# Substitutions in a minibinder against ribosomal protein uS17

The target was small ribosomal subunit protein uS17.

Target sequence: MNKNEKMVRSLMGTVVSNKMNDTVVVRVERRVKHPKYGKFIKRSTKIHAHDKGNEGQIGDIVTIRECRPISKTKSWTLVKINERAEKVE

Starting minibinder sequence: SEREYFESFTAAELRDTLAMYEREFARARREYERTRGSGWAYYYRQIMNWYAELIDLVKEVLAEAEAREQ

Predicted structure:
């Protein structure tokens, strides 16, 4: 297998839901190729990731990694909270 | 809106954009096939869907632009 393909094994995104047990829903954004300068086309998808103890909070920037399926819809796990949401006070 | 954005393009720009998106769709499709059976397949399938939607939109706008320029 191509070594470079194996090194890209995680995604980064924003937690948009943490209401399920041990699960966060992470919105992963991508810039679709830009046909003109100064304009961006953004797309996103929601990925369910395992988060034992529900450590992720809505608004957190997190890194998720592929894992063996934990459930029918959950093949990712939270591996790092890169940035906490600023405040909800 | 995205439609209004593409409506600002010339027909030549739309043809170039369409060709670019078709190449990106094909690239995402190859990644999807390579990663079948994993969580990555779902992710690449979403990328394919995004480009398919953009391709359809650009084709519609291009057809309208070509009709008006005739």
């Amino acid at each position: 297998m191509n070594k470079n393909e194996k090194m890209v094994r995680s995604l980064m995104g924003t937690v948009v839901s943490n209401k399920m047990n041990d699960t966060v829903v992470v919105r992963v954004e991508r810039r679709v190729k830009h046909p003109k300068y100064g304009k961006f086309i953004k797309r996103s998808t929601k990925i369910h990731a395992h988060d034992k103890g529900n450590e992720g909070q809505i608004g957190d920037i997190v890194t998720i990694r592929e894992c063996r399926p934990i459930s029918k819809t959950k093949s990712w796990t939270l591996v790092k909270i890169n940035e906490r949401a600023e405040k909800v006070e | 809106s995205e439609r209004e954005y593409f409506e600002s393009f010339t027909a030549a720009e739309l043809r170039d954009t369409l060709a670019m998106y078709e190449r990106e769709f094909a690239r995402a499709r190859r990644e999807y096939e390579r990663t079948r059976g994993s969580g990555w397949a779902y992710y690449y399938r979403q990328i394919m869907n995004w480009y398919a939607e953009l391709i359809d939109l650009v084709k519609e706008v291009l057809a309208e632009a070509e009709a008006r320029e005739q």

All structures and binding outcomes described here were predicted by computation, and none was measured experimentally.

## Trial 1: Y21W/I47V

Y21W/I47V ranked better than the starting design and was carried forward. In binder helix 2, W21 kept the tyrosine's hydrogen bond to the backbone of target K33, and its larger ring also lay against target P35 and I41. In helix 3, V47 touched target R30 as the isoleucine had, while binder L54 lost contact with target I41. The extra nonpolar packing may have helped, but neither substitution was tested alone.

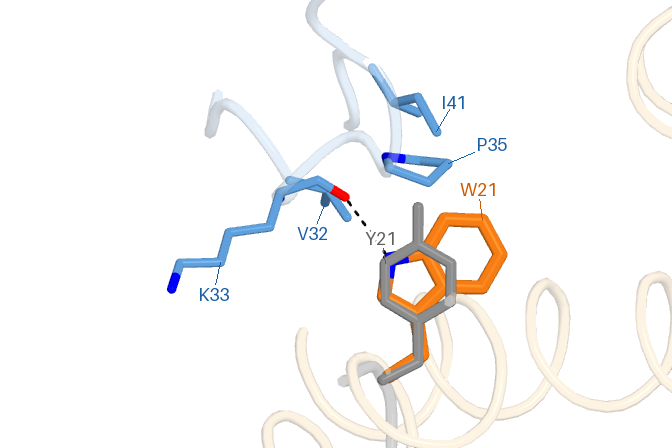
Y21W beside target V32, K33, P35 and I41, with the old side chain gray, the new one orange and target residues blue. Each close-up shows one of several predicted models, with close polar atoms joined by dashes; the text goes by what most predictions agree on, which may be fewer bonds.

## Trial 2: F6Y

F6Y gave a poorer predicted binder than the best design so far. With a hydroxyl added, this helix 1 ring moved from target P35 to H34. Binder W21 gained packing but lost its hydrogen bond to the target K33 backbone, suggesting that the shift disturbed neighbouring contacts.

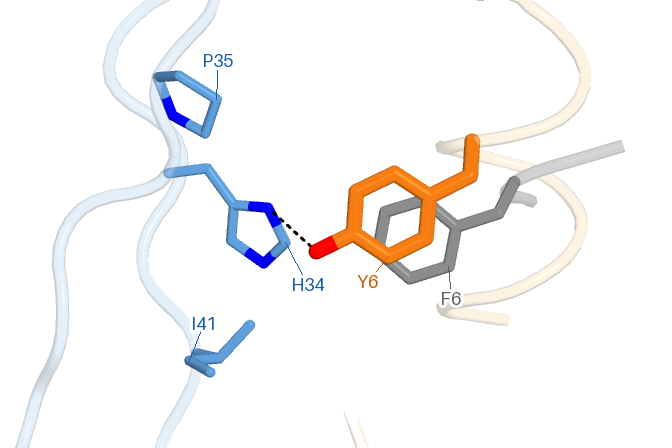
F6Y with target H34, P35 and I41.

## Trial 3: E2I

With E2I, the design ranked far worse. The helix 1 glutamate had formed a salt bridge with target R43, whereas isoleucine rested against target I41. Nonpolar contact apparently could not make up for the lost charge pair.

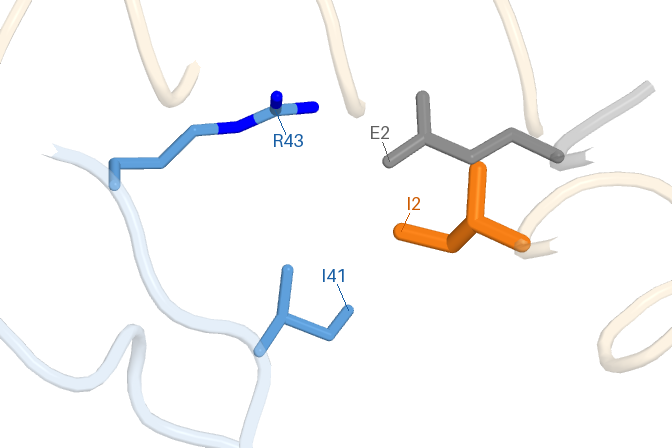
E2I near target I41 and R43.

## Trial 4: W50D

W50D produced a better predicted binder, which became the best design so far. The helix 3 tryptophan had spread across target R30, R43, S44 and T45. Aspartate covered less of these strands, but stayed against R43 and formed a salt bridge with R30. This arginine-rich patch seemed to prefer a complementary charge to a broad aromatic face.

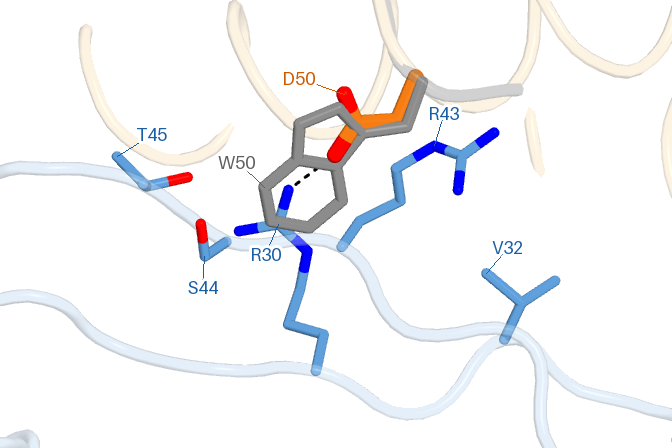
W50D among target R30, V32, R43, S44 and T45.

## Trial 5: E2P/M20R/G39Y

E2P/M20R/G39Y ranked far worse. The binder could not be placed reliably, so only the old contacts offered clues. Proline removed the charge paired with target R43, arginine put a positive charge where methionine had touched target K33 and H34, and tyrosine added bulk where the glycine backbone had hydrogen-bonded to target E66. Any of these could have been responsible.

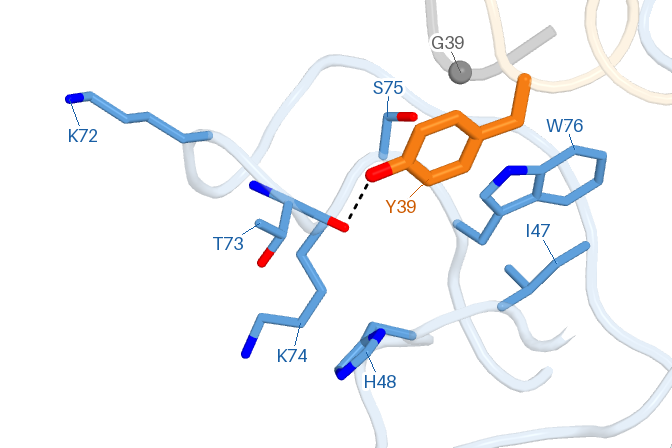
G39Y with target residues including I47, H48, S75 and W76.

## Trial 6: Y42F/L54F

Y42F/L54F was a much poorer predicted binder, and its position on the target was uncertain. In binder helix 3, Y42 had lain against target T45, and L54 against target V32, I41 and R43. A rigid ring at position 54 may have crowded that site, although the missing hydroxyl at 42 could also have mattered.

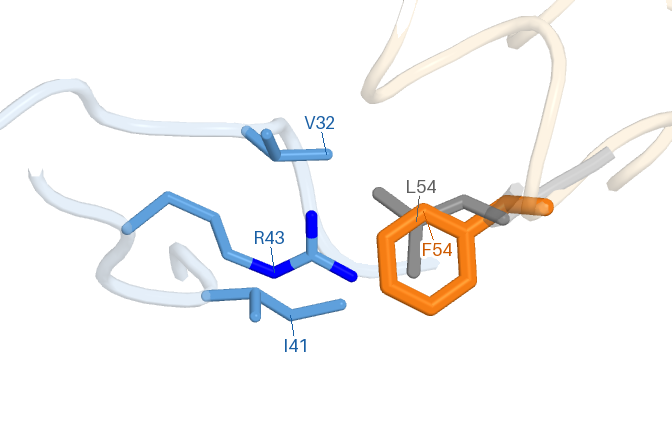
L54F beside target V32, I41 and R43.

## Trial 7: Y5R/Y44T/Y51I

The Y5R/Y44T/Y51I design ranked far worse and yielded no dependable complex. Binder Y5 had touched target K39, Y44 had hydrogen-bonded to target R9, and Y51 had covered target V32. Repulsion between the new arginine and target K39 was one possible cause, and the shorter reach of the other replacements was another.

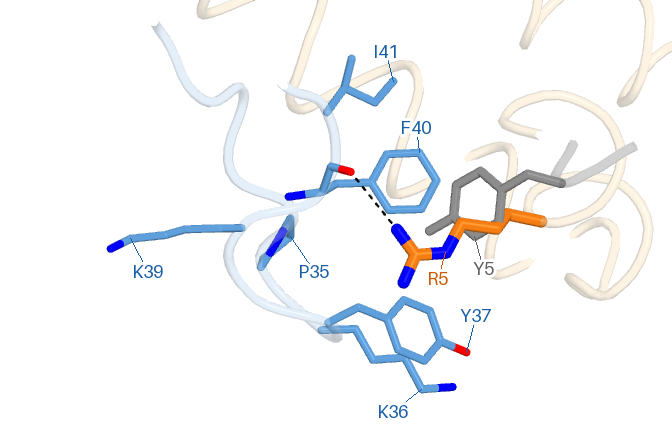
Y5R with target residues including P35, K36, K39 and I41.

## Trial 8: Y5L/F6Y/D50N

Y5L/F6Y/D50N made a far poorer predicted binder. Binder L5 still met target K39, but Y6 only grazed target H34 and I41. Binder N50 exchanged the salt bridge for hydrogen bonds to target R30 and the S44 backbone, and binder W21 lost its bond to the target K33 backbone. Neutralizing position 50 plausibly hurt, though F6Y had already been unfavorable alone.

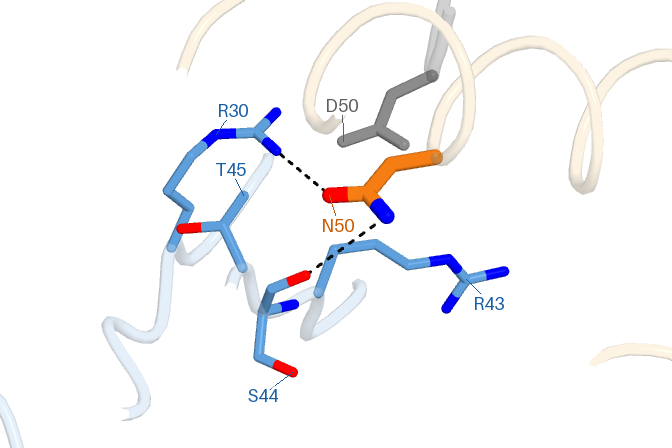
D50N with target R30, R43, S44 and T45.

## Trial 9: Y5N/T35M

Y5N/T35M ranked far worse. The small, polar N5 gave up the tyrosine's contact with target K39, and binder E13 lost its salt bridge to target K36. Binder position 35, in helix 2, had no persistent target contact before or after, making position 5 the likelier cause.

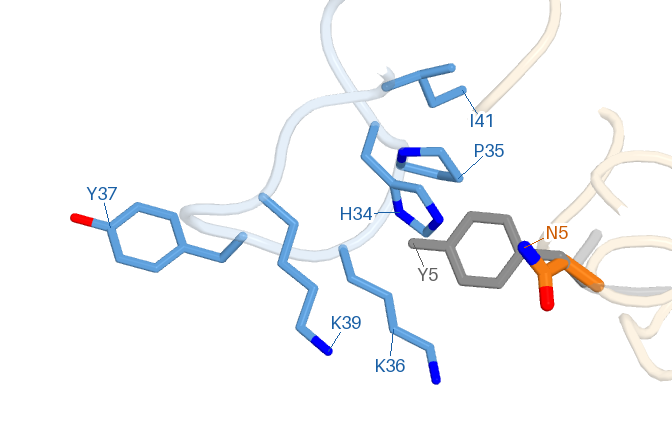
Y5N near target residues including P35, K36, K39 and I41.

## Trial 10: W21I/Y43D

A much poorer predicted binder resulted from W21I/Y43D, with no trustworthy placement. Binder W21 had contacted target V32 and I41 and hydrogen-bonded to the K33 backbone, a bond that an isoleucine side chain cannot make. Aspartate introduced a charge where binder Y43 had covered the nonpolar target L11. Either change could have destabilized the interface.

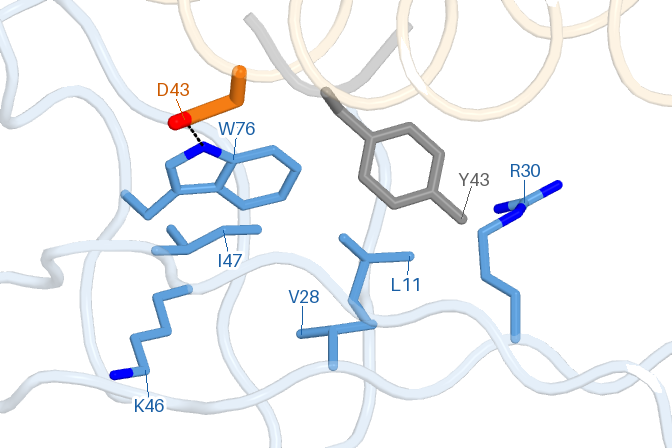
Y43D with target residues including L11, V28, R30 and W76.

## Trial 11: R34D/Y44M

R34D/Y44M left the ranking about the same and was not kept. Binder R34 had sat near the like-charged target R9, to which binder Y44 had hydrogen-bonded. Neither replacement engaged the target consistently. Relief of repulsion may have offset the lost bond, or neither interaction may have counted for much.

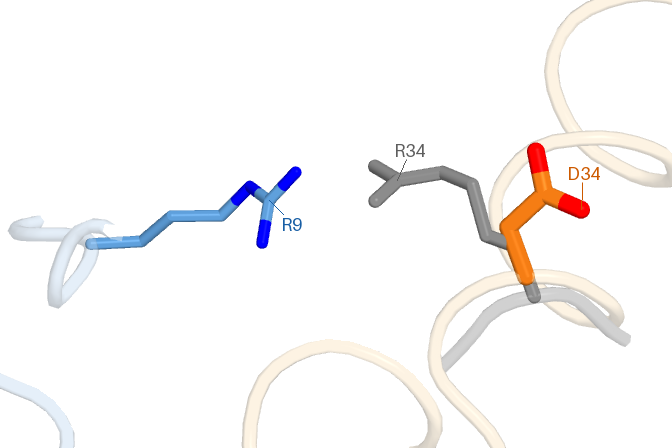
R34D and target R9.

## Trial 12: E2D

E2D ranked far worse. Aspartate kept the negative charge but, being a methylene shorter, scarcely reached target R43 and lost the salt bridge. Binder F6 also came away from target I41. Side-chain length therefore appeared to matter here alongside charge.

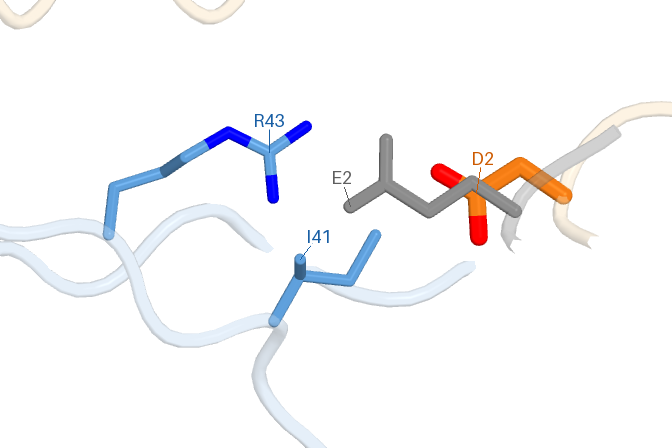
E2D beside target I41 and R43.

## Trial 13: E24Q

E24Q ranked roughly level with the best design so far and was not adopted. The helix 2 glutamate had lain along target K33 and formed a salt bridge with it, while glutamine only brushed it. This charge pair apparently contributed little.

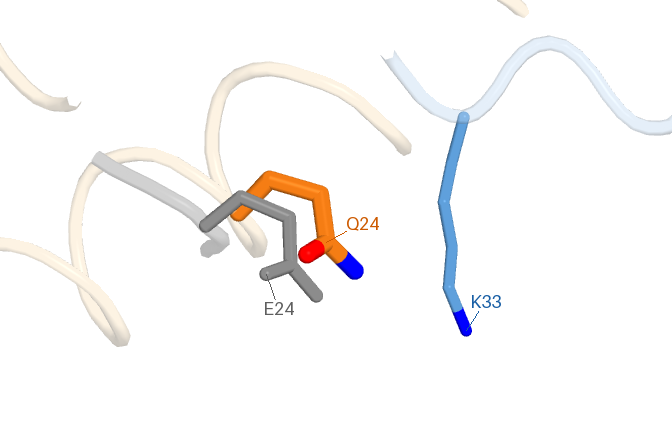
E24Q and target K33.

## Trial 14: F9S

F9S was a poorer predicted binder. In the loop after binder helix 1, phenylalanine had leaned on target K36, whereas serine made no lasting contact. Binder E2 also lost its salt bridge with target R43, so the ring may have helped to position the preceding helix.

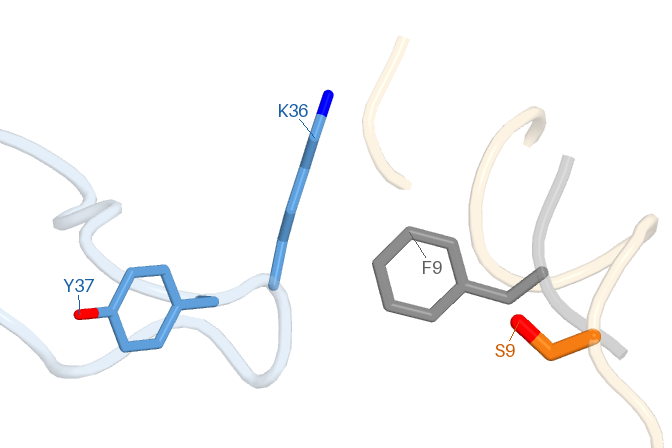
F9S near target K36 and Y37.

## Trial 15: Y5M/M20L/Q46T

Y5M/M20L/Q46T ranked better and became the best design so far. Binder M5 settled against the nonpolar target I41, in place of the tyrosine's contact with target K39. Binder L20 retained contact with target K33 and H34 and added P35. In helix 3, T46 kept the glutamine's packing against target T45 and gained a hydrogen bond to it. Each change plausibly improved the fit, but their contributions could not be separated.

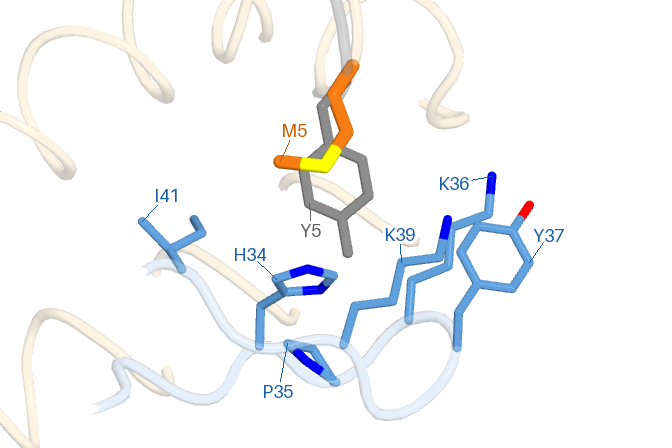
Y5M with target residues including H34, P35, K39 and I41.

## Trial 16: E2D/W40L/L57M

E2D/W40L/L57M gave a far poorer predicted binder. In helix 3, L40 kept the tryptophan's contacts with target R9, E66 and W76 but no longer reached L11, while position 57 remained without a stable target contact. Binder D2 held the salt bridge to target R43 this time. Reduced nonpolar coverage at position 40 was a reasonable suspect, but E2D alone had also been costly.

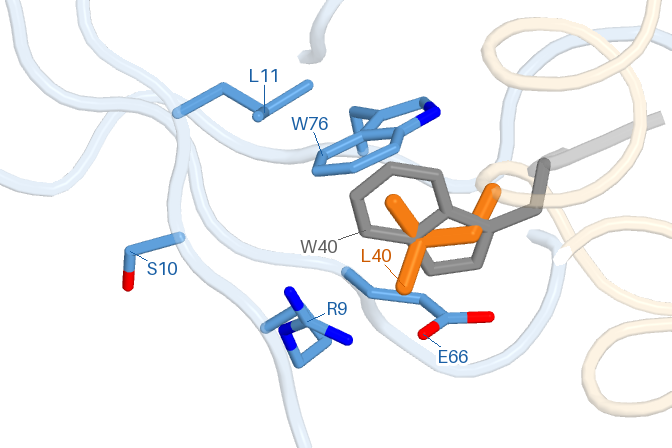
W40L among target R9, S10, L11, E66 and W76.

## Trial 17: Y42E/Y44A/V47T

With Y42E/Y44A/V47T, the design ranked far worse and had no well-defined binding arrangement. The original helix 3 residues had contacted target T45, R9 and R30, respectively. Removing the aromatic rings and making position 47 more polar may have weakened the packing or the helix itself.

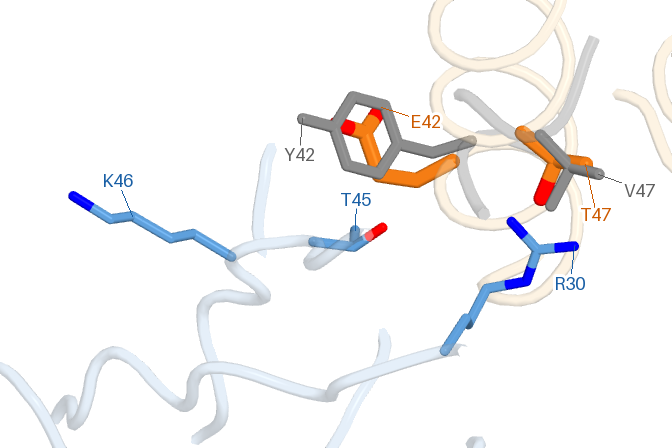
Y42E/V47T with target R30, T45 and K46.

## The final design and what the predictions favored

The best design overall came from trial 15. It carried Y5M/M20L/Y21W/Q46T/I47V/W50D and ranked far better than the start, with a confidently predicted interface.

Final sequence: SEREMFESFTAAELRDTLALWEREFARARREYERTRGSGWAYYYRTVMNDYAELIDLVKEVLAEAEAREQ

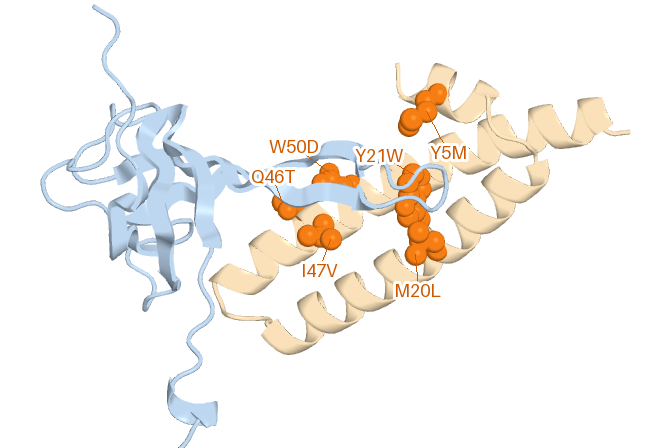
The final complex, with the target pale blue, the binder pale orange and side chains that differ from the start as orange spheres.

The predictions favored well-placed acids facing the arginines on the target's strands: aspartate at binder position 50 for R30, and glutamate at position 2 for R43. Single substitutions supported both, as they did phenylalanine at binder positions 6 and 9, against target I41 and K36. The charge on binder E24 seemed dispensable.

Around target V32 to P35 and I41, the preferred binder surface was largely nonpolar, comprising M5, L20, W21, Y51 and L54, with W21 also hydrogen-bonding to the target K33 backbone. Binder W40 and Y43 laid aromatic rings over target L11, the backbone of the small G39 bonded to target E66, and T46 offered a hydroxyl to target T45. These preferences were less certain because they rested on combined substitutions.

The predictions argued against shortening or neutralizing binder E2, adding a hydroxyl to F6 or shrinking F9. More tentatively, they disfavored small polar residues at binder position 5, new positive charges beside the target's lysines, and removal of the aromatic rings at binder positions 21, 40 and 43.